The binder, a nanobody (VHH), covered a largely helical surface of a STAS domain-containing protein from Larsenimonas, where exposed hydrophobic side chains lay among charged ones. All structures and outcomes here were computed, and experiments might show otherwise.

Target sequence: MAESLFSRDGIELTAGDGRLCIAGAPDFDHAADLRNEGVEYLKTLEQGSRLTLDAEGVTNASSATLSVLLEWLRTANAASLEVAGVMLSPTLRGLATVTALDEVFDSV

Starting binder: QVQLVESGGGLVQAGGSLRLSCAASRSISGLVSMGWYRQAPGKQRELVADIIPGDILDYADSVKGRFTIARDNAKNTAYLQMNSLKPEDTAVYYCNALILVKKLPELWGQGTQVTVSS

Backbone model:
């Protein structure tokens, strides 16, 4: 069952069932809260748990979302979680490609 | 192997400034990000500031407007300018670099103590 960790300004962060999902149009005014809420969730998971990071619902070319995803990946790796994938909206994938972050997210 | 060396920490009075430096021992191939984390006694390590691809700067809310991160690629060095320091900024500050190779390894410095007295 998914649980809402953050809901503000049309931005939603939900967690559960091995998924951490972000949607809406986040900017850097929201980045710290989104980052911290996701990190707290990741720290509740047992070592070896499977995790999907899902940003398919992000509608803007959100540098803030890419930054948040990167921190969640660091946290997941430090906690020895098994990252099954990082899912990006088409708009986010375009931004990730021009910044070479697509290679980072695809290397999980 | 590449090592990260922090410098510039110390004791300062509230309202003061410090500039931290993090020098890589050589150019880092595949560098994704360089940044600063801090850990106060009894607390978990937290992000302070980070430079991610595209020269995008990310700051913790608690330091926005007071701290500035910058990078000098010619010197393989990241800097953290810390202004208007508060006692709650007291922590060990760690330099971090994230590398684009399989499994995304991180490099960590040994840490530098920053103490802000009231």
């Amino acid at each position: 069952m998914a649980e809402s960790l953050f809901s503000r300004d049309g931005i939603e962060l939900t967690a559960g069932d091995g998924r951490l999902c972000i949607a809406g149009a986040p900017d850097f005014d929201h980045a710290a809260d989104l980052r911290n809420e996701g990190v707290e969730y990741l720290k509740t998971l047992e070592q070896g748990s499977r995790l999907t990071l899902d940003a398919e619902g992000v509608t803007n070319a959100s540098s803030a979302t890419l930054s948040v995803l990167l921190e969640w990946l660091r946290t997941a790796n430090a906690a020895s979680l098994e990252v099954a994938g990082v899912m990006l909206s088409p708009t986010l994938r375009g931004l990730a490609t021009v910044t070479a972050l697509d290679e980072v997210f695809d290397s999980v | 192997q590449v090592q990260l060396v922090e410098s510039g920490g110390g004791l300062v009075q509230a309202g003061g400034s410090l500039r931290l430096s993090c020098a890589a021992s050589r150019s880092i191939s595949g560098l994704v990000s360089m940044g600063w984390y801090r850990q106060a006694p009894g607390k978990q390590r937290e992000l302070v500031a980070d430079i991610i691809p595209g020269d995008i700067l990310d700051y913790a809310d608690s330091v926005k407007g007071r701290f500035t991160i910058a990078r000098d690629n010619a010197k393989n060095t990241a800097y953290l300018q810390m202004n208007s320091l508060k006692p709650e900024d007291t922590a060990v500050y760690y330099c971090n670099a994230l590398i684009l190779v399989k499994k995304l390894p991180e490099l960590w410095g040994q840490g530098t103590q920053v103490t802000v007295s009231s």

Numbering is sequential along each chain and follows no antibody scheme. Each variant was made from, and compared with, the best design so far, called the template. Edits always refer to the binder.

## Variant 1: Val32Ile and Ile52Leu

Val32 in CDR1 packed against target Val104, and Ile52 in CDR2 against target Ser67 and Leu70. With Val32Ile and Ile52Leu, predicted binding was about the same, and the template stayed. Both new residues kept those partners, consistent with conservative hydrophobic exchanges.

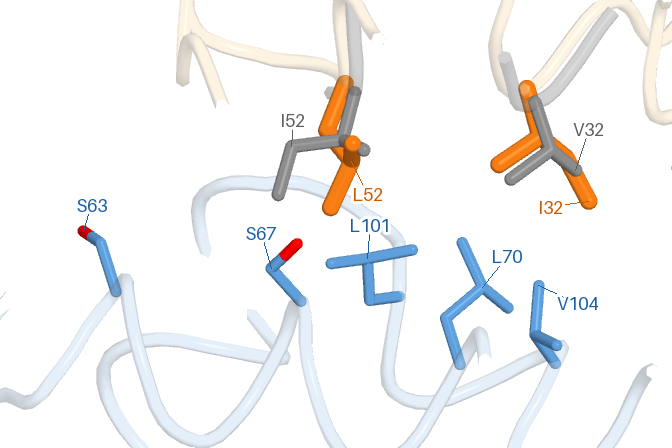
Val32Ile and Ile52Leu near target Ser67, Leu70 and Val104, with old side chains gray, new ones orange and target residues blue. Here and below, any dashes link polar atoms that lie close in one sampled model; some don't hold up in repeat predictions, and the text doesn't count them.

## Variant 2: Asp55Gly and Val101Thr

Asp55Gly changed a CDR2 residue without steady target contact, and Val101Thr a CDR3 residue that grazed target Ser107. The variant underperformed the template in predicted binding. It could not be placed reliably on the target, and neither edit could be singled out.

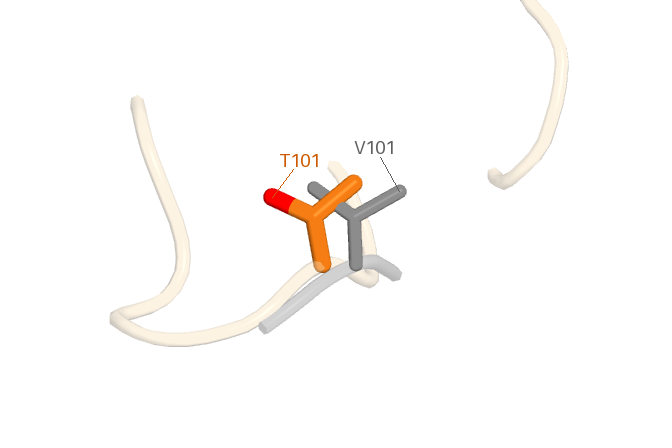
Val101Thr, with no target residue close enough to draw.

## Variant 3: Tyr59Ala

Tyr59Ala removed a CDR2 aromatic ring from a residue that only brushed target Arg35. Binding was expected to be poorer. No dependable pose emerged; the ring may have supported the binder's own structure.

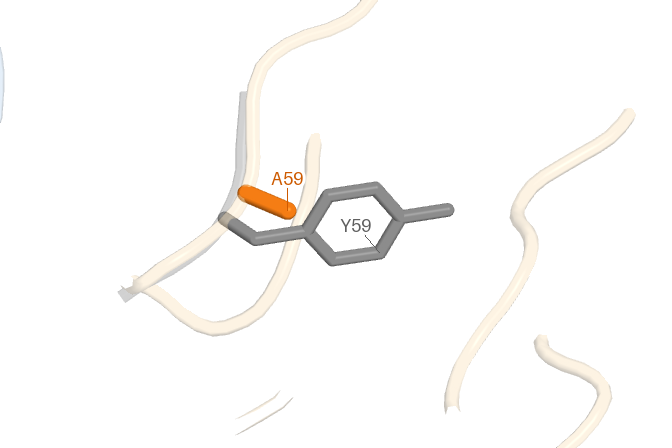
Tyr59Ala, with no target residue in drawing range.

## Variant 4: Asp50Asn

Asp50Asn neutralized a CDR2 residue that had no steady target contact. The complex was predicted to form far more readily, and this variant became the template. Asn50 made no steady contact either, so the gain may have come from removing an unfavorable charge.

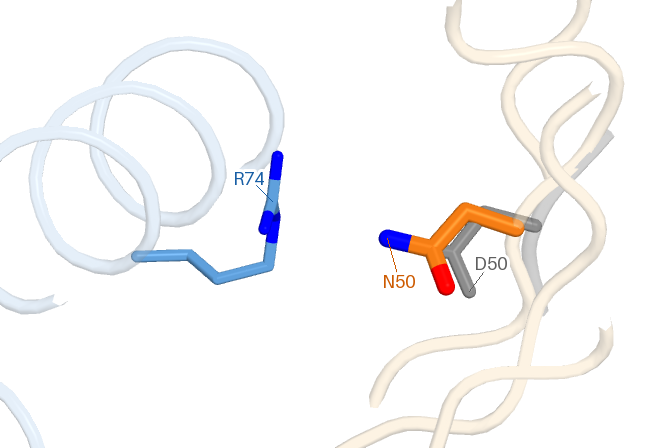
Asp50Asn, shown with target Arg74.

## Variant 5: Leu57Met

Leu57Met replaced a CDR2 residue in marginal contact with target Phe28. By the model's reckoning this was a stronger binder, and it became the template, now carrying Asn50 and Met57. Methionine touched Phe28 just as lightly, leaving the gain unexplained.

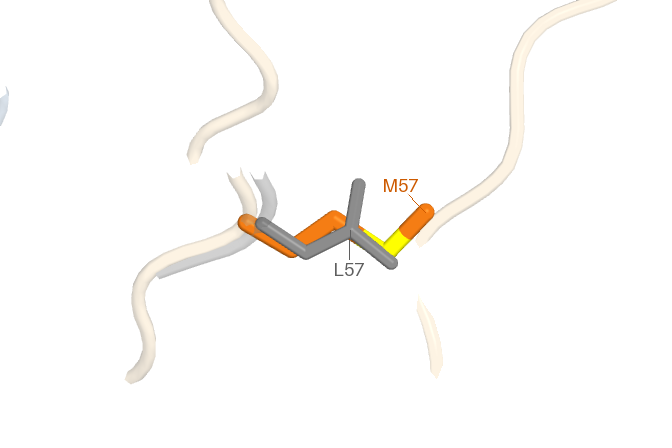
Leu57Met, with no target residue near enough to show.

## Variant 6: Asn50Asp

Asn50Asp restored the original acid where the template had no steady contact. With it in place, the binder was predicted to bind far worse. Asp50 lay near target Glu71, suggesting repulsion that a new hydrogen bond from binder Asn96 to target Arg74 did not offset. This agreed with the effect of Asp50Asn.

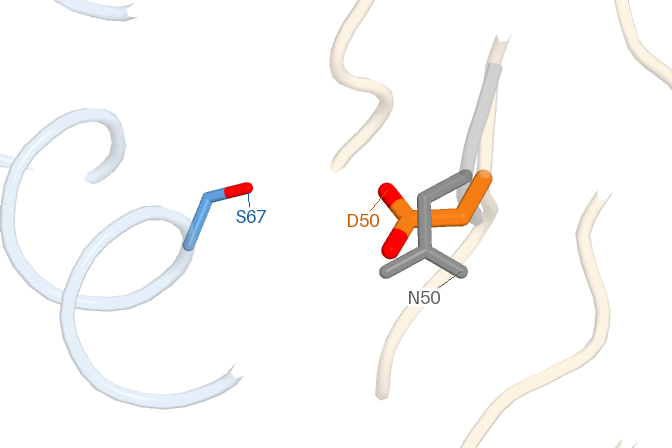
Asn50Asp, shown with target Ser67.

## Variant 7: Leu98Tyr

Leu98Tyr enlarged a CDR3 residue that rested on target Leu70 and Arg74. The variant fell far short of the template in modelled binding. Tyr98 kept Leu70 and hydrogen-bonded to target Asn77 but no longer packed on Arg74. Leucine probably fitted this space better than a rigid ring.

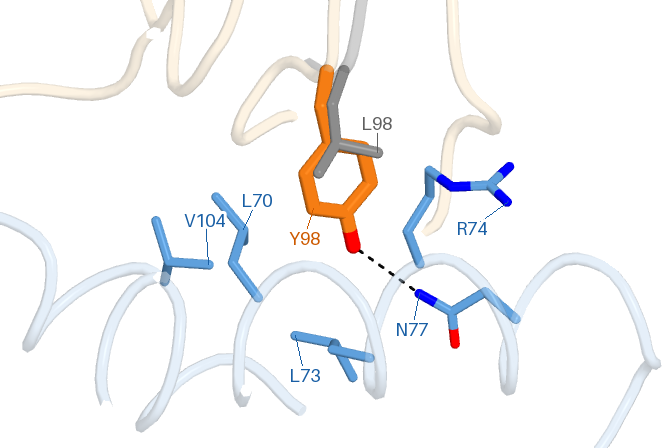
Leu98Tyr among target Leu70, Leu73, Arg74 and Asn77.

## Variant 8: Asn96Ile

Asn96Ile altered a CDR3 residue that lightly touched target Arg74. Much poorer binding was expected. Ile96 touched Arg74 just as lightly, so contacts offered no explanation, though a polar amide may better suit this charged neighborhood.

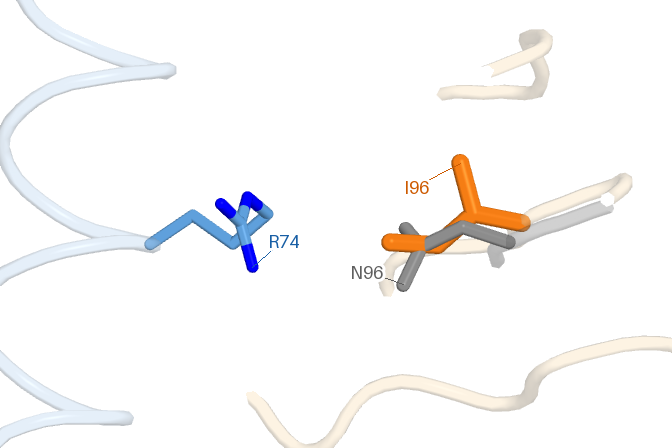
Asn96Ile beside target Arg74.

## Variant 9: Ile52Ala

Ile52Ala shortened the CDR2 side chain lying against target Ser67 and Leu70. The modelled complex formed less readily. Ala52 only grazed Leu70. Binder Ile56 shifted from target Phe28 to Thr99, while binder Asp58 lost target Phe28 and binder Leu98 lost target Arg74. Bulk at position 52 apparently helped seat its neighbors.

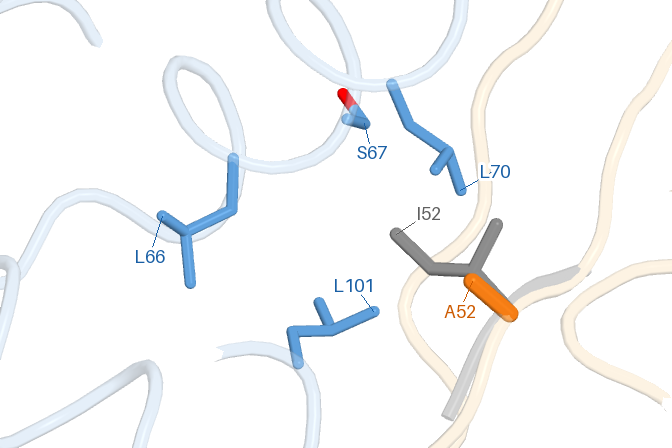
Ile52Ala near target Leu66, Ser67, Leu70 and Leu101.

## Variant 10: Leu100Val

Leu100Val trimmed a CDR3 residue that packed against target Glu103 and Val104. The model judged this a weaker binder than the template. Val100 retained only Val104, presumably being too short to cover both.

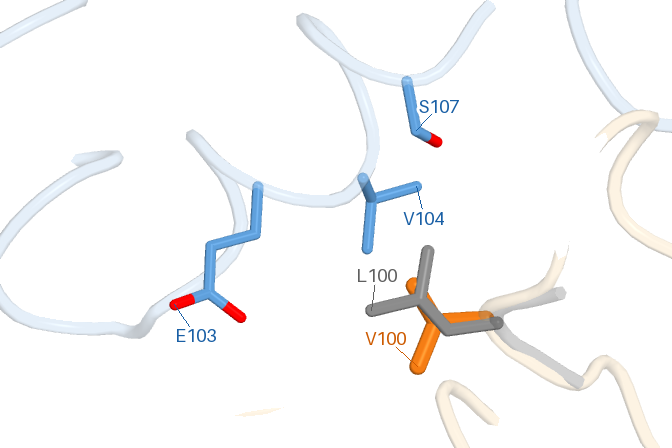
Leu100Val with target Glu103, Val104 and Ser107.

## Variant 11: Asp58Phe

Asp58Phe replaced a CDR2 acid that formed a salt bridge with target Arg35, hydrogen-bonded to Ser67, and packed on Phe28 and Ser67. Predicted binding was far worse. Phe58 lay against target Ala31, Ala32 and Arg35, and binder Leu47 gained target Glu71. However, binder Tyr59 lost its backbone hydrogen bond to Arg35, and binder Asp61 left target Ala32. Nonpolar packing apparently could not replace the carboxylate's polar bonds.

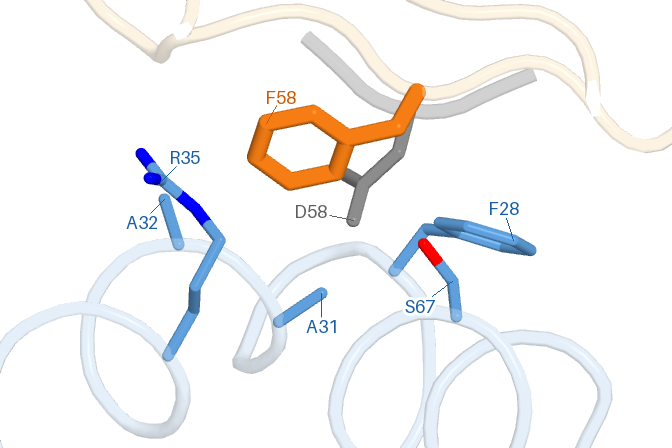
Asp58Phe amid target Phe28, Ala31, Ala32, Arg35 and Ser67.

## Variant 12: Ile52Tyr and Lys103Gly

Ile52Tyr changed the residue on target Ser67 and Leu70, and Lys103Gly a CDR3 residue hydrogen-bonded through backbone to target Asn77. Predicted binding paralleled that of the template, which was retained. Tyr52 kept both partners and bonded to the Ser67 backbone, whereas Gly103 had no steady contact. Binder Leu100 traded target Glu103 for Leu73, and binder Ile56 and Leu98 lost target Phe28 and Leu70, respectively. Gains and losses may have cancelled.

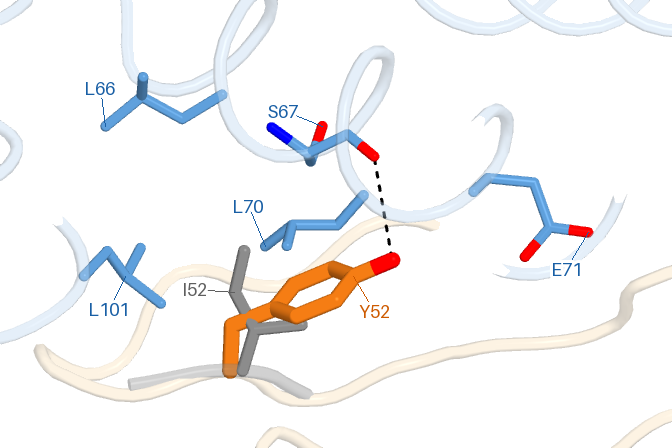
Ile52Tyr near target Ser67, Leu70, Glu71 and Leu101.

## Variant 13: Leu104Pro

Leu104Pro altered a CDR3 residue nestled against target Leu73 and Val104. Binding was expected to be much poorer. Pro104 made no steady contact, so the edit probably removed a hydrophobic anchor, and its constrained backbone may also have distorted the loop.

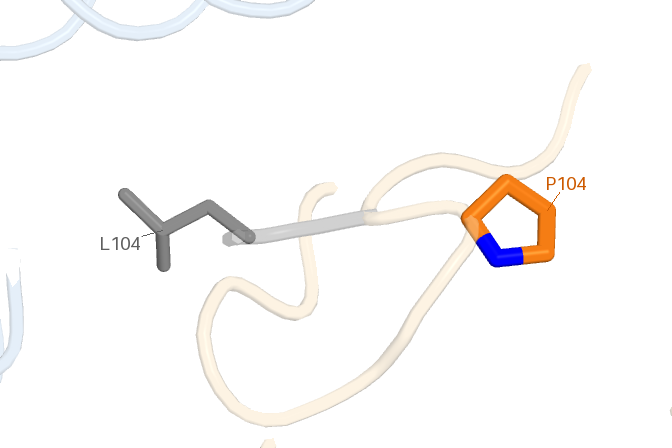
Leu104Pro, with the old binder overlaid on the new pose and no target residue close enough to draw.

## Variant 14: Ile56Thr and Asp58Tyr

Ile56Thr changed a CDR2 residue packed on target Phe28 and Ser63, and Asp58Tyr the acid bonded to target Arg35 and Ser67. The complex was predicted to form far less readily. Thr56 kept only Phe28. Tyr58 packed on target Phe28, Ala31 and Arg35 without the acid's polar bonds, and binder Tyr59 again lost its bond to Arg35. The resemblance to Asp58Phe implicated position 58, although Thr56 may have contributed.

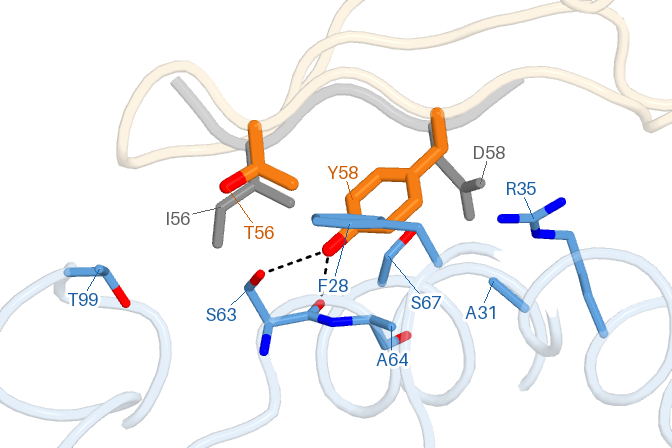
Ile56Thr and Asp58Tyr near target Phe28, Ala31, Arg35, Ser63 and Ser67.

## Variant 15: Met57Trp and Leu98Trp

Met57Trp enlarged the residue brushing target Phe28, and Leu98Trp the one on target Leu70 and Arg74. By the model's reckoning this was a far weaker binder. Its position on the target was uncertain. Crowding at position 98 would fit the Leu98Tyr result, but the edits were not separated.

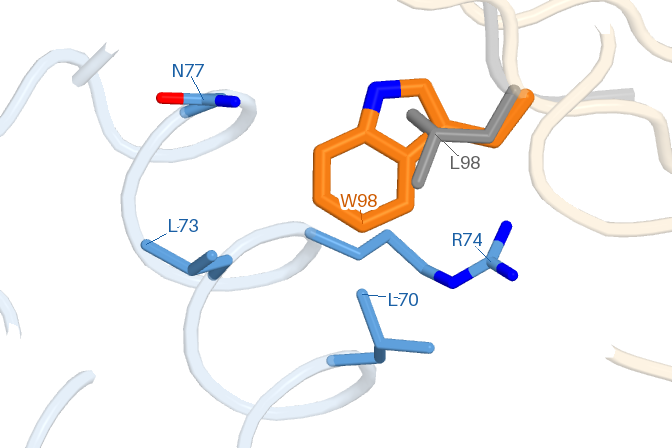
Leu98Trp with target Leu70, Leu73, Arg74 and Asn77.

## Variant 16: Ile52Thr

Ile52Thr put a smaller, polar residue in place of the isoleucine on target Ser67 and Leu70. Modelled binding was far worse. Thr52 scarcely reached Leu70, and binder Ile56 moved from target Phe28 to Leu66 and Thr99. Binder Pro53 and Leu98 lost target Leu101 and Leu70, respectively. As with alanine, the site seemed underfilled, and a hydroxyl beside hydrophobic residues may have added a penalty.

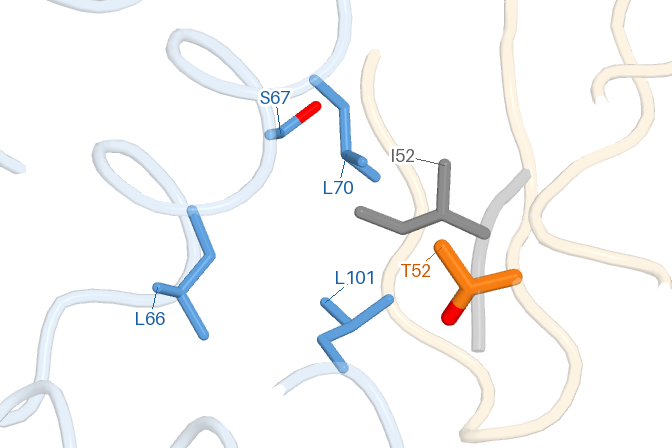
Ile52Thr near target Leu66, Ser67, Leu70 and Leu101.

## Variant 17: Ser33Asn and Ile56Val

Ser33Asn changed a CDR1 residue that grazed target Leu70, and Ile56Val shortened the one on target Phe28 and Ser63. The variant greatly underperformed the template in predicted binding. Both positions kept their contacts, though binder Tyr59 lost its backbone bond to target Arg35. This did little to explain so large a drop or assign it to either edit.

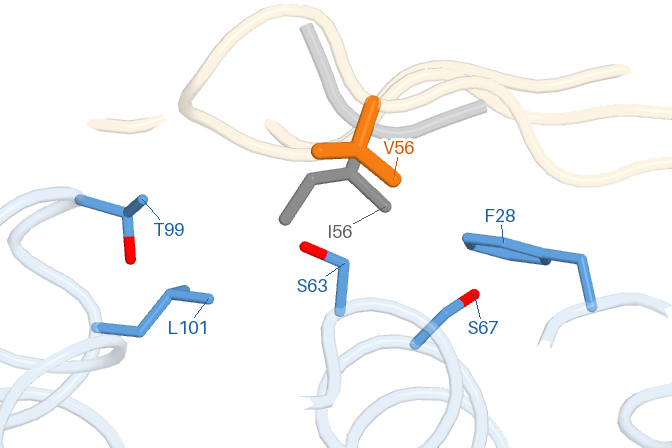
Ile56Val near target Phe28, Ser63, Ser67 and Thr99.

## Variant 18: Pro53Arg and Asp55Gly

In CDR2, Pro53Arg replaced a residue packed on target Leu101, and Asp55Gly one without steady contact. Binding was expected to be better, and this variant became the template. Arg53 packed on target Ala100 and Leu101, hydrogen-bonded to the Ala100 backbone and formed a salt bridge with Glu103. Gly55 made no steady contact. Binder Ile52 gained target Leu101, while binder Ile56 lost target Phe28. The arginine's contacts offered a plausible reason, but neither edit was tested alone.

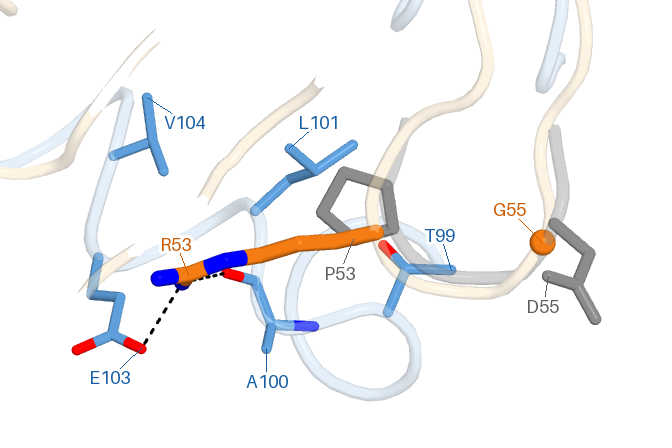
Pro53Arg and Asp55Gly near target Thr99, Ala100, Leu101 and Glu103.

## The resulting design

The best design carried Asp50Asn, Pro53Arg, Asp55Gly and Leu57Met, all in CDR2. It was predicted to bind far better than the starting binder, with a confidently modelled interface.

Final binder: QVQLVESGGGLVQAGGSLRLSCAASRSISGLVSMGWYRQAPGKQRELVANIIRGGIMDYADSVKGRFTIARDNAKNTAYLQMNSLKPEDTAVYYCNALILVKKLPELWGQGTQVTVSS

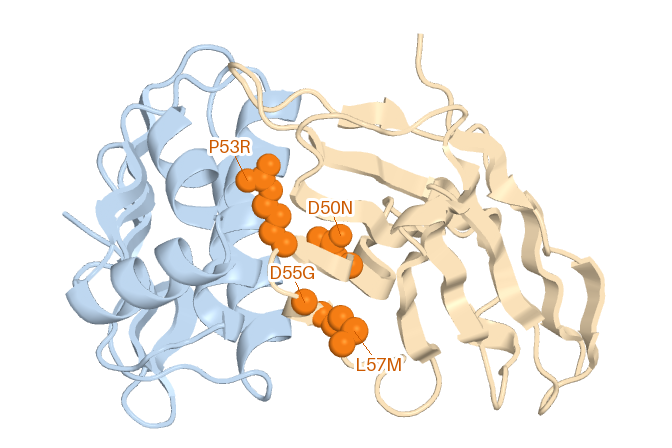
The final complex, with the target pale blue, the binder pale orange and side chains differing from the start as orange spheres.

The predictions favored hydrophobic coverage of the target's Leu70, Leu73, Leu101 and Val104. On the binder, this meant leucines at 98, 100 and 104 and a large residue at 52, where isoleucine served and leucine or tyrosine was tolerated in paired edits.

They also favored matched charges: binder Asp58 against target Arg35 and Ser67, neutral Asn50 where an acid would approach target Glu71, and, together with Gly55, Arg53 reaching target Glu103. Binder Tyr59, Asn96 and Met57 were preferred despite limited contact. Binder Tyr37 and Glu106 engaged target Arg74 in both the starting and final designs but were never edited.

The predictions argued against an acid at binder position 50, small residues at 52, aromatic rings at 58 or 98, alanine at 59, isoleucine at 96, valine at 100 and proline at 104.